# Fitting a nanobody to an arginine-rimmed patch on TsaB

This site posed a mixed chemical problem: a nonpolar patch of leucines and alanines, spread over helix and strand, ringed by arginines. A binder had to cover the greasy part while accommodating those long, positively charged side chains. The target was Desulfovibrio TsaB, a subunit of the tRNA threonylcarbamoyltransferase complex, and the binder was a 126-residue nanobody.

Target: MATHAVPGTGLELILNAAEGVLQIVVTEDEAILCAQEWYRSERATEILAPALAELATSLGIRWNDLRRIACVRGPGSFTGIRLTLATAAALRRCGRAQLAGLDYMQALATTAVMRRGMLYGGHVWVLTHARRNLVHCQPFISYGPEIPAQPLQGVTLCTPAEAVAAITADTADATLVCGT

Starting nanobody: EVQLQASGGGLVQAGGSLRLSCAASGRTSSDYVTAWFRQAPGKEREFVTAISYSGSDTSYTDSVKGRFTISRDNAKNTVYLEMNSLKPEDTAVYYCATAIFMFEDEELDEDFVNYWGQGTQVTVSS

Predicted structure:
Amino acid sequence: MATHAVPGTGLELILNAAEGVLQIVVTEDEAILCAQEWYRSERATEILAPALAELATSLGIRWNDLRRIACVRGPGSFTGIRLTLATAAALRRCGRAQLAGLDYMQALATTAVMRRGMLYGGHVWVLTHARRNLVHCQPFISYGPEIPAQPLQGVTLCTPAEAVAAITADTADATLVCGT
Amino acid sequence: EVQLQASGGGLVQAGGSLRLSCAASGRTSSDYVTAWFRQAPGKEREFVTAISYSGSDTSYTDSVKGRFTISRDNAKNTVYLEMNSLKPEDTAVYYCATAIFMFEDEELDEDFVNYWGQGTQVTVSS
């Protein structure tokens, strides 16, 4: 099927390696064309480039036709984040795509609102693993599932006990807690 | 679209000081890093300094360490570059730029820059 060469075609690539999983998502005009994940991958640097080459072939697309490349910028694995950002920068050099950053915690909060059906909004606390005895913790406010959750403050690095204390102190009428 | 307005350049004697400003306007970008690059006549553009949105992470090229200080005022969407002990080799057009991420203690690669401002000329005379 030939695609129209229309300005503003919504072909986008999304890369995430913030936590132990390498994810590649290709979308066009809000539709997911492909989503691939590698759990507990040993060598993400050996997987990413060949996977992108195979996807281009199987989808019949060229990476220089991307409108946008979105990268999850963390918090999370330094090595994974560096890999996906460097890959995105290289792909942009081949074409005219815009680079966009995605905040990992915000994506998790927004997904939790959508999945849990938090229709009237409230607060969402996101916890992700950082290292032994520490988590990344961030509260968000949601106005419902149709818009992204917005951060109430920056990401903090704290103990699980400190995170529970902060969540318990929150007096919002509706509160959701999610994590990885 | 983000628009970056660099200002504060000028002519100054060696040993003098200048303060550059980079004000962001338009729709706010999700870019968390603001950086300064400079280009001297006949030379390639080079990284000078960068600062994260929180202000907690900064990076400086070696030739300006101890003389230049980057800071930001997020209420005004403005990043400042205080340049002290200026030398003739600091003469250049200074560009501010934004990028989606910076690595701690590394110079920012131009490949991560999304938006460039117009330059402001800094001239340091002997």
């Amino acid at each position: 099927m030939a695609t129209h060469a229309v300005p503003g075609t919504g072909l986008e690539l999304i890369l995430n390696a913030a936590e132990g999983v390498l994810q590649i998502v290709v979308t066009e005009d809000e539709a997911i064309l492909c989503a691939q994940e590698w759990y507990r991958s040993e060598r993400a640097t050996e997987i990413l480039a060949p996977a992108l080459a195979e996807l281009a072939t199987s989808l019949g697309i060229r990476w220089n036709d991307l409108r946008r490349i979105a990268c999850v910028r963390g918090p999370g694995s330094f090595t994974g984040i560096r890999l996906t950002l460097a890959t995105a920068a290289a792909l942009r050099r081949c074409g005219r795509a815009q680079l966009a950053g995605l905040d990992y915690m915000q994506a998790l909060a927004t997904t939790a609102v959508m999945r849990r059906g938090m229709l009237y909004g409230g607060h969402v606390w996101v916890l992700t693993h950082a290292r032994r005895n520490l988590v990344h913790c961030q509260p968000f406010i949601s106005y419902g599932p149709e818009i992204p959750a917005q951060p109430l403050q920056g990401v903090t690095l704290c103990t699980p006990a400190e995170a529970v204390a902060a969540i318990t102190a929150d007096t919002a009428d509706a509160t959701l807690v999610c994590g990885t | 679209e983000v628009q970056l307005q660099a200002s504060g350049g000028g002519l100054v004697q060696a040993g003098g000081s200048l303060r550059l400003s980079c004000a962001a306007s338009g729709r706010t970008s999700s870019d968390y890093v603001t950086a300064w690059f400079r280009q001297a006549p006949g030379k390639e553009r080079e990284f000078v300094t960068a600062i994260s949105y929180s202000g907690s992470d900064t990076s400086y090229t070696d030739s300006v360490k101890g003389r230049f200080t980057i800071s930001r005022d997020n209420a005004k969407n403005t990043v400042y570059l205080e340049m002290n002990s200026l030398k003739p080799e600091d003469t250049a057009v200074y560009y501010c730029a934004t990028a989606i991420f910076m690595f701690e203690d590394e110079e920012l690669d131009e490949d991560f820059v999304n938006y460039w401002g117009q330059g402001t000329q800094v001239t340091v005379s002997s």

All structures and outcomes here were computed, not measured. Numbering runs sequentially along each chain, with no antibody scheme. Each design was compared with the parent sequence, meaning the best one up to that point. Mutations, always in the binder, came in pairs, so explanations are inferences.

## CDR3 and the arginine rim

The first design combined F103I and E110W. Phe103 had rested against the target's Phe78, Arg82 and Leu85, while Glu110 only grazed Arg92. With these mutations in the binder, predicted affinity fell sharply. No reliable pose emerged; isoleucine may have covered the helix less well than a flat ring.

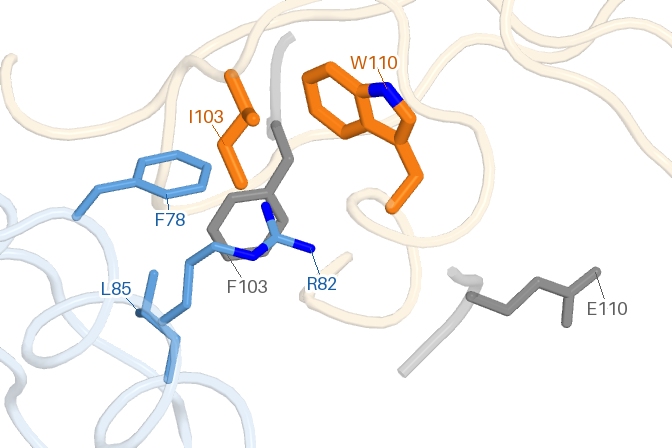
F103I and E110W near the target's Phe78, Arg82 and Leu85, with old side chains gray, new ones orange and target residues blue. These views use one predicted model apiece and draw its polar contacts as dashes; the text goes by what most predictions agree on, which may be fewer bonds.

Next came S30P and D111N. Ser30 had brushed the target's Arg73 and Gly101; Asp111 had a salt bridge to Arg93 and a backbone hydrogen bond to Arg92. Predicted binding deteriorated badly, and the placement became uncertain. Asparagine removed a charge and proline constrained CDR1, but their effects could not be separated.

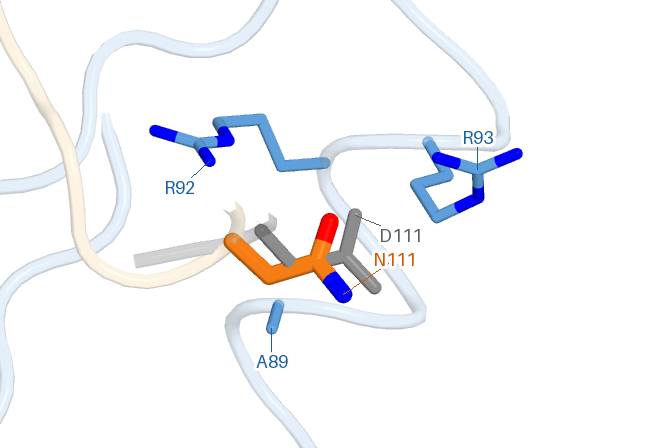
D111N beside the target's Ala89, Arg92 and Arg93.

I100R was paired with E106Q. Ile100 had lain on the target's Leu85, Leu99 and Ala100, its backbone bonded to Arg73, and Glu106 had formed a salt bridge with Arg82. Modelled affinity stood far below that of the parent sequence, without a trustworthy pose. Putting positive charge on a greasy patch while removing an acid plausibly suited this site poorly.

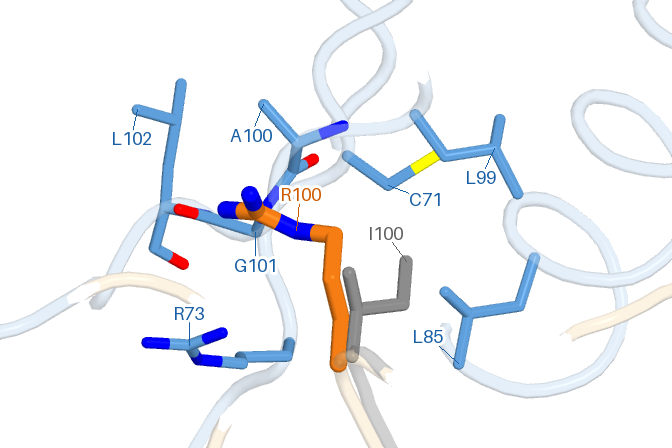
I100R overlaid on the parent pose, near the target's Arg73, Leu85, Leu99 and Ala100.

## Around the target's Arg73 and Leu85

Y32S and F101V replaced aromatic rings. Tyr32 had packed against and hydrogen-bonded to the target's Arg73 and Asp103, and Phe101 had touched Arg73 and Leu85. The bottom line was improved predicted binding, and this became the parent sequence. Val101 kept the ring's partners, Ser32 hardly reached Arg73, and some packing elsewhere disappeared. The contacts did not explain the gain, though relief of crowding was possible.

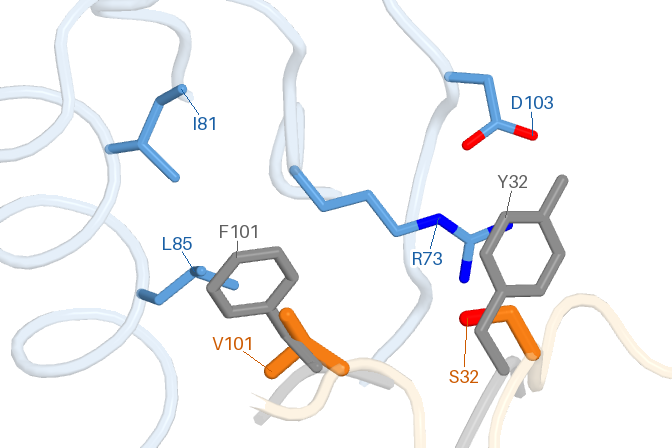
F101V and Y32S around the target's Arg73, Leu85 and Asp103.

S32Y then restored the tyrosine, alongside I100W. Ser32 had skimmed the target's Arg73, and Ile100 had sat on Leu99 and Ala100. Computed binding worsened greatly, leaving no dependable pose. Since the starting design had accommodated Tyr32, the bulky tryptophan was the likelier cause.

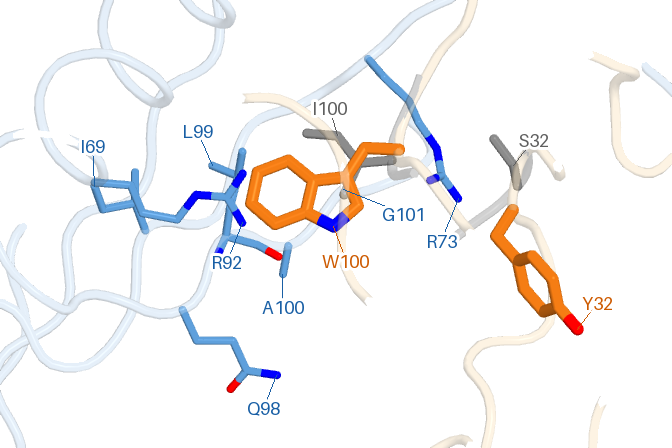
I100W and S32Y overlaid on the parent pose, near the target's Arg73, Leu99 and Ala100.

Another design carried S30A and F103I. Ser30 by now hydrogen-bonded to the backbone of the target's Gly101 and, through its own backbone, to Arg73; Phe103 leaned on Arg82 and Leu85. The predicted outlook was strongly negative, with the docking unresolved. Alanine lacked the hydroxyl, and F103I had now appeared in two poor designs.

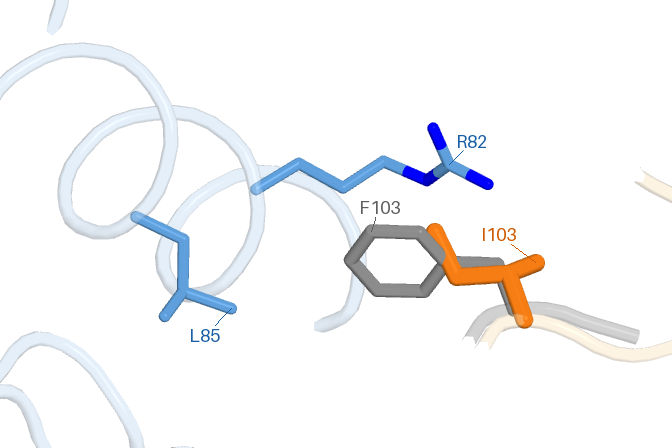
F103I overlaid on the parent pose, beside the target's Arg82 and Leu85.

V101L and F103W enlarged residues that shared the target's Leu85, with Val101 also touching Arg73 and Phe103 touching Arg82. Together they cut predicted affinity steeply, and no convincing complex formed. Shape may have mattered more than size, since the larger Phe101 had fitted originally.

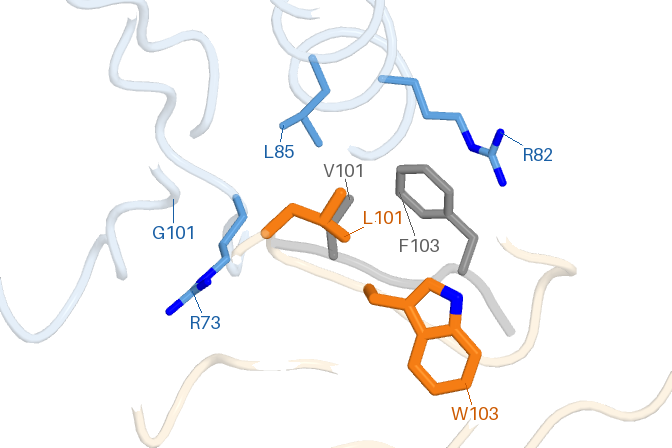
V101L and F103W overlaid on the parent pose, near the target's Arg73, Arg82 and Leu85.

## The strand edge and the helix

S30Y came with F112Y. Ser30 had bonded to the target's Arg73 and Gly101, and Phe112 had covered Leu85 and Ala89. Predicted binding improved, and both mutations were carried forward. Tyr30 lay across the target's Arg68, Gln98 and Ala100, hydrogen-bonded to Arg68, and held Arg73 and Gly101 through its backbone. Binder Ser29 and Ser32 also engaged Arg73. Tyr112 kept the same partners, so the wider CDR1 footprint probably accounted for the gain.

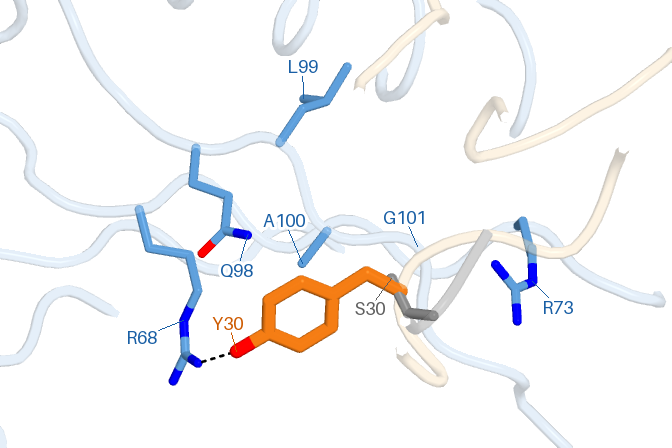
S30Y among the target's Arg68, Arg73, Gln98, Ala100 and Gly101.

S32N and D111Q followed. Ser32 had rested on the target's Arg73, while Asp111 had paired with Arg93 and bonded through its backbone to Arg92. Modelled affinity stood above that of the parent sequence, which this design replaced. Asn32 stayed on Arg73; Gln111 kept the backbone bond but left Arg93 to lie against Ala89. The salt bridge thus looked dispensable, and glutamine's extra reach may have helped where asparagine's had fallen short.

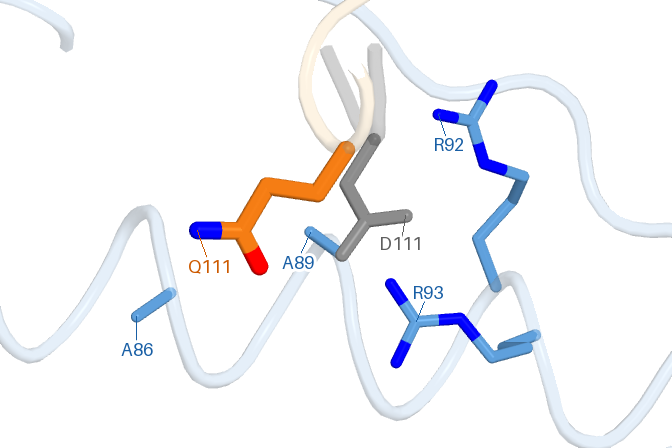
D111Q beside the target's Ala89, Arg92 and Arg93.

E106D shortened the acid that paired with the target's Arg82, and Y112R replaced a ring spanning Leu85, Ala86 and Ala89. The upshot was much poorer predicted binding and no settled pose. Aspartate might not have reached, and arginine brought charge to a nonpolar stretch of helix.

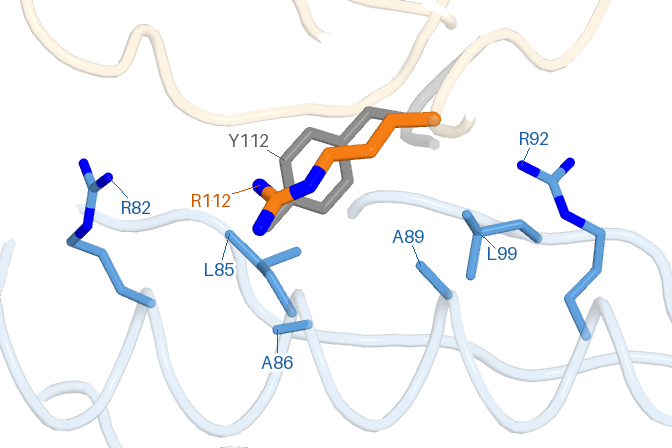
Y112R overlaid on the parent pose, near the target's Leu85, Ala86, Ala89 and Arg92.

## Along the target's Gln98 to Gly101

I100Q was combined with N114E. Ile100 had packed along the target's Leu99, Ala100 and Gly101; Asn114 had hydrogen-bonded to Arg92 and the Leu99 backbone. Computed binding worsened markedly, with no credible placement. Glutamine made a greasy contact polar, and glutamate, despite the nearby arginine, could not donate a side-chain hydrogen bond as asparagine could.

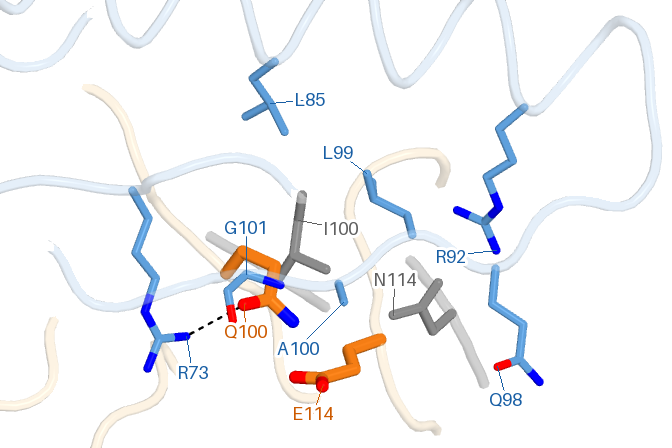
I100Q and N114E near the target's Arg92, Leu99, Ala100 and Gly101.

Y30H and N114L altered Tyr30, which had spanned the target's Arg68, Gln98 and Ala100, and Asn114, which had linked Arg92 and Leu99. The modelled outlook was decidedly negative, and the pose was in doubt. Histidine offered less reach, and leucine had no polar group to replace the amide.

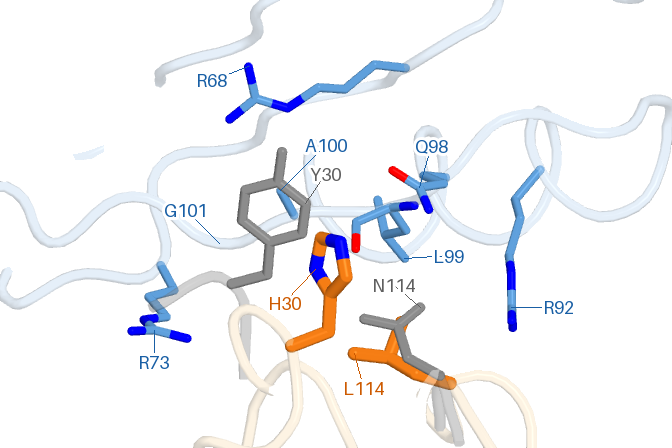
Y30H and N114L near the target's Arg68, Arg92, Gln98 and Leu99.

Y30S and Y112L removed the ring on the target's Arg68, Gln98 and Ala100 and the one on Leu85, Ala86 and Ala89. Predicted affinity dropped heavily. Ser30 still held Arg73 and Gly101 but lost the ring's partners, Leu112 reached only Leu85, and binder Ser29 let go of Arg73. New packing by binder Ile100 and Gln111 apparently could not make up for the lost coverage.

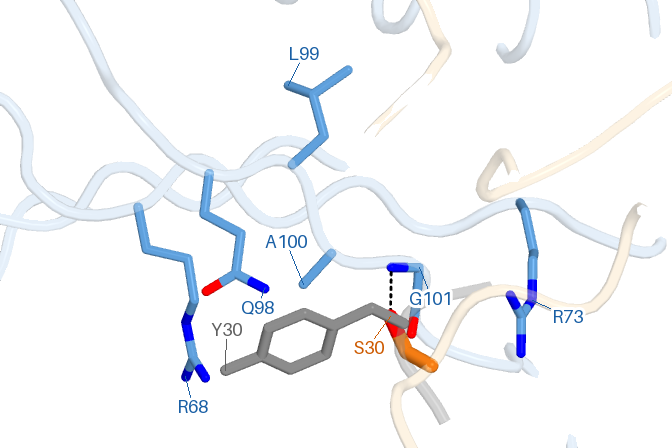
Y30S beside the target's Arg68, Arg73, Gln98, Ala100 and Gly101.

I100R and V101L changed neighbors: Ile100 on the target's Leu99 to Gly101, and Val101 on Arg73 and Leu85. Predicted binding deteriorated severely, without a well-defined complex. Both mutations had featured in poor designs before, and burying a charge near the target's Arg73 again looked costly.

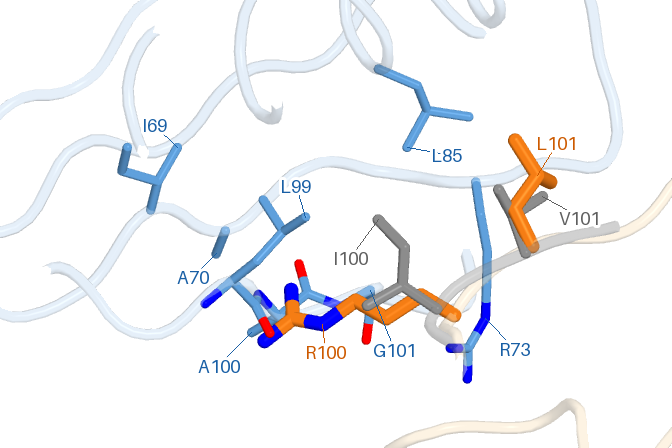
I100R and V101L overlaid on the parent pose, near the target's Arg73, Leu85 and Leu99.

I100Y and V101I put uncharged bulk onto those same strand and helix contacts. Modelled affinity ended up far below that of the parent sequence, and the pose was unreliable. As with tryptophan, a ring at binder position 100 may have been too large.

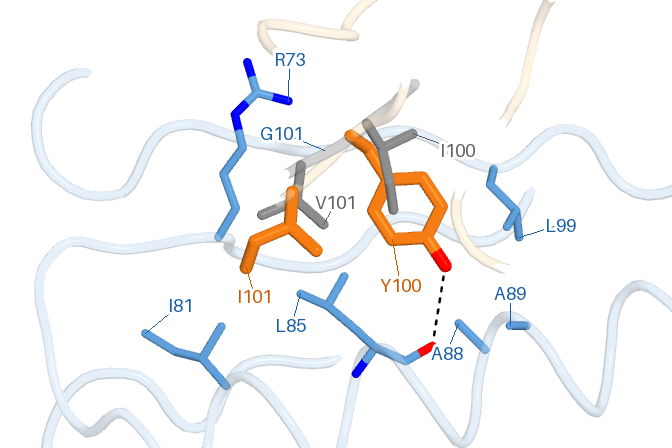
I100Y and V101I near the target's Arg73, Leu85, Leu99 and Gly101.

Y30F and D31Q altered CDR1, where Tyr30 had hydrogen-bonded to the target's Arg68 and Asp31 had scarcely touched Arg73. The result was much poorer predicted binding. Phe30 lay on Arg68, Ala100 and Leu102 without the tyrosine's hydrogen bonds. Gln31 gained a backbone bond to the target's Arg73, but binder Ser29 and Asn32 lost that arginine, and Asn114 lost Arg92. The hydroxyl may have positioned the loop, though D31Q could share the blame.

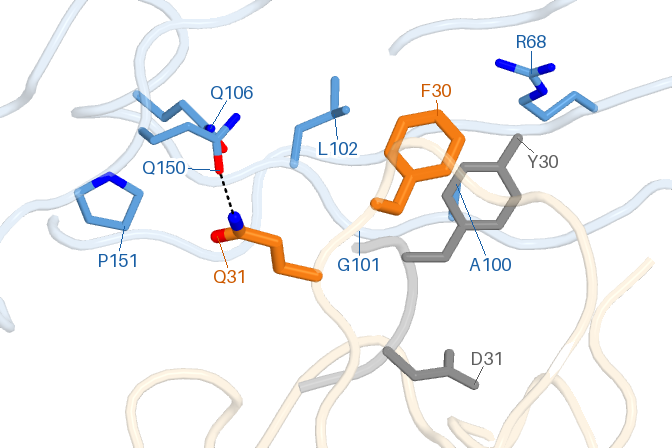
Y30F and D31Q near the target's Arg68, Ala100, Gly101 and Leu102.

## The whole interface

The best design carried S30Y, Y32N, F101V, D111Q and F112Y. It was predicted to bind far better than the start, with a confidently modelled interface.

Final nanobody: EVQLQASGGGLVQAGGSLRLSCAASGRTSYDNVTAWFRQAPGKEREFVTAISYSGSDTSYTDSVKGRFTISRDNAKNTVYLEMNSLKPEDTAVYYCATAIVMFEDEELDEQYVNYWGQGTQVTVSS

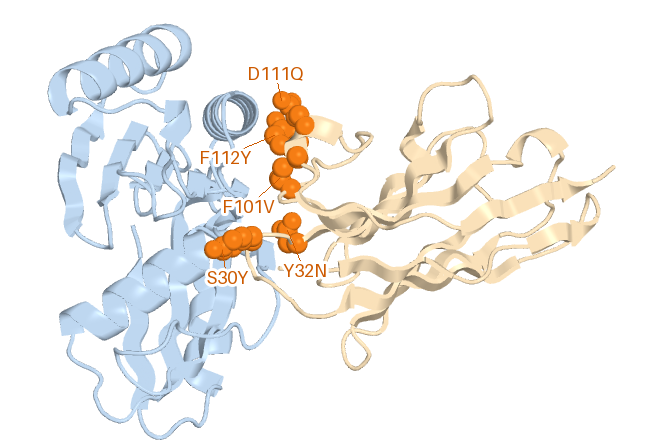
The final complex, with the target pale blue, the binder pale orange and the changed side chains as orange spheres.

The predictions favored tyrosine at binder position 30, covering the target's strand and bonding to Arg68, with compact Asn32 and Val101 against Arg73. On the nonpolar patch, they favored Ile100 along the strand and aromatic rings at 103 and 112 around the target's Leu85. At the rim, they favored binder Glu106 facing Arg82, Gln111 on Ala89, and Asn114 bonding to Arg92 and the Leu99 backbone.

With the caveat that every mutation had a partner, the predictions argued against charged, polar or aromatic replacements for binder Ile100, swapping out Phe103 or Asn114, and losing the ring at 112 or the tyrosine at 30. Despite the target's many arginines, the models favored well-fitted packing and hydrogen bonds, with only a selective need for negative charge.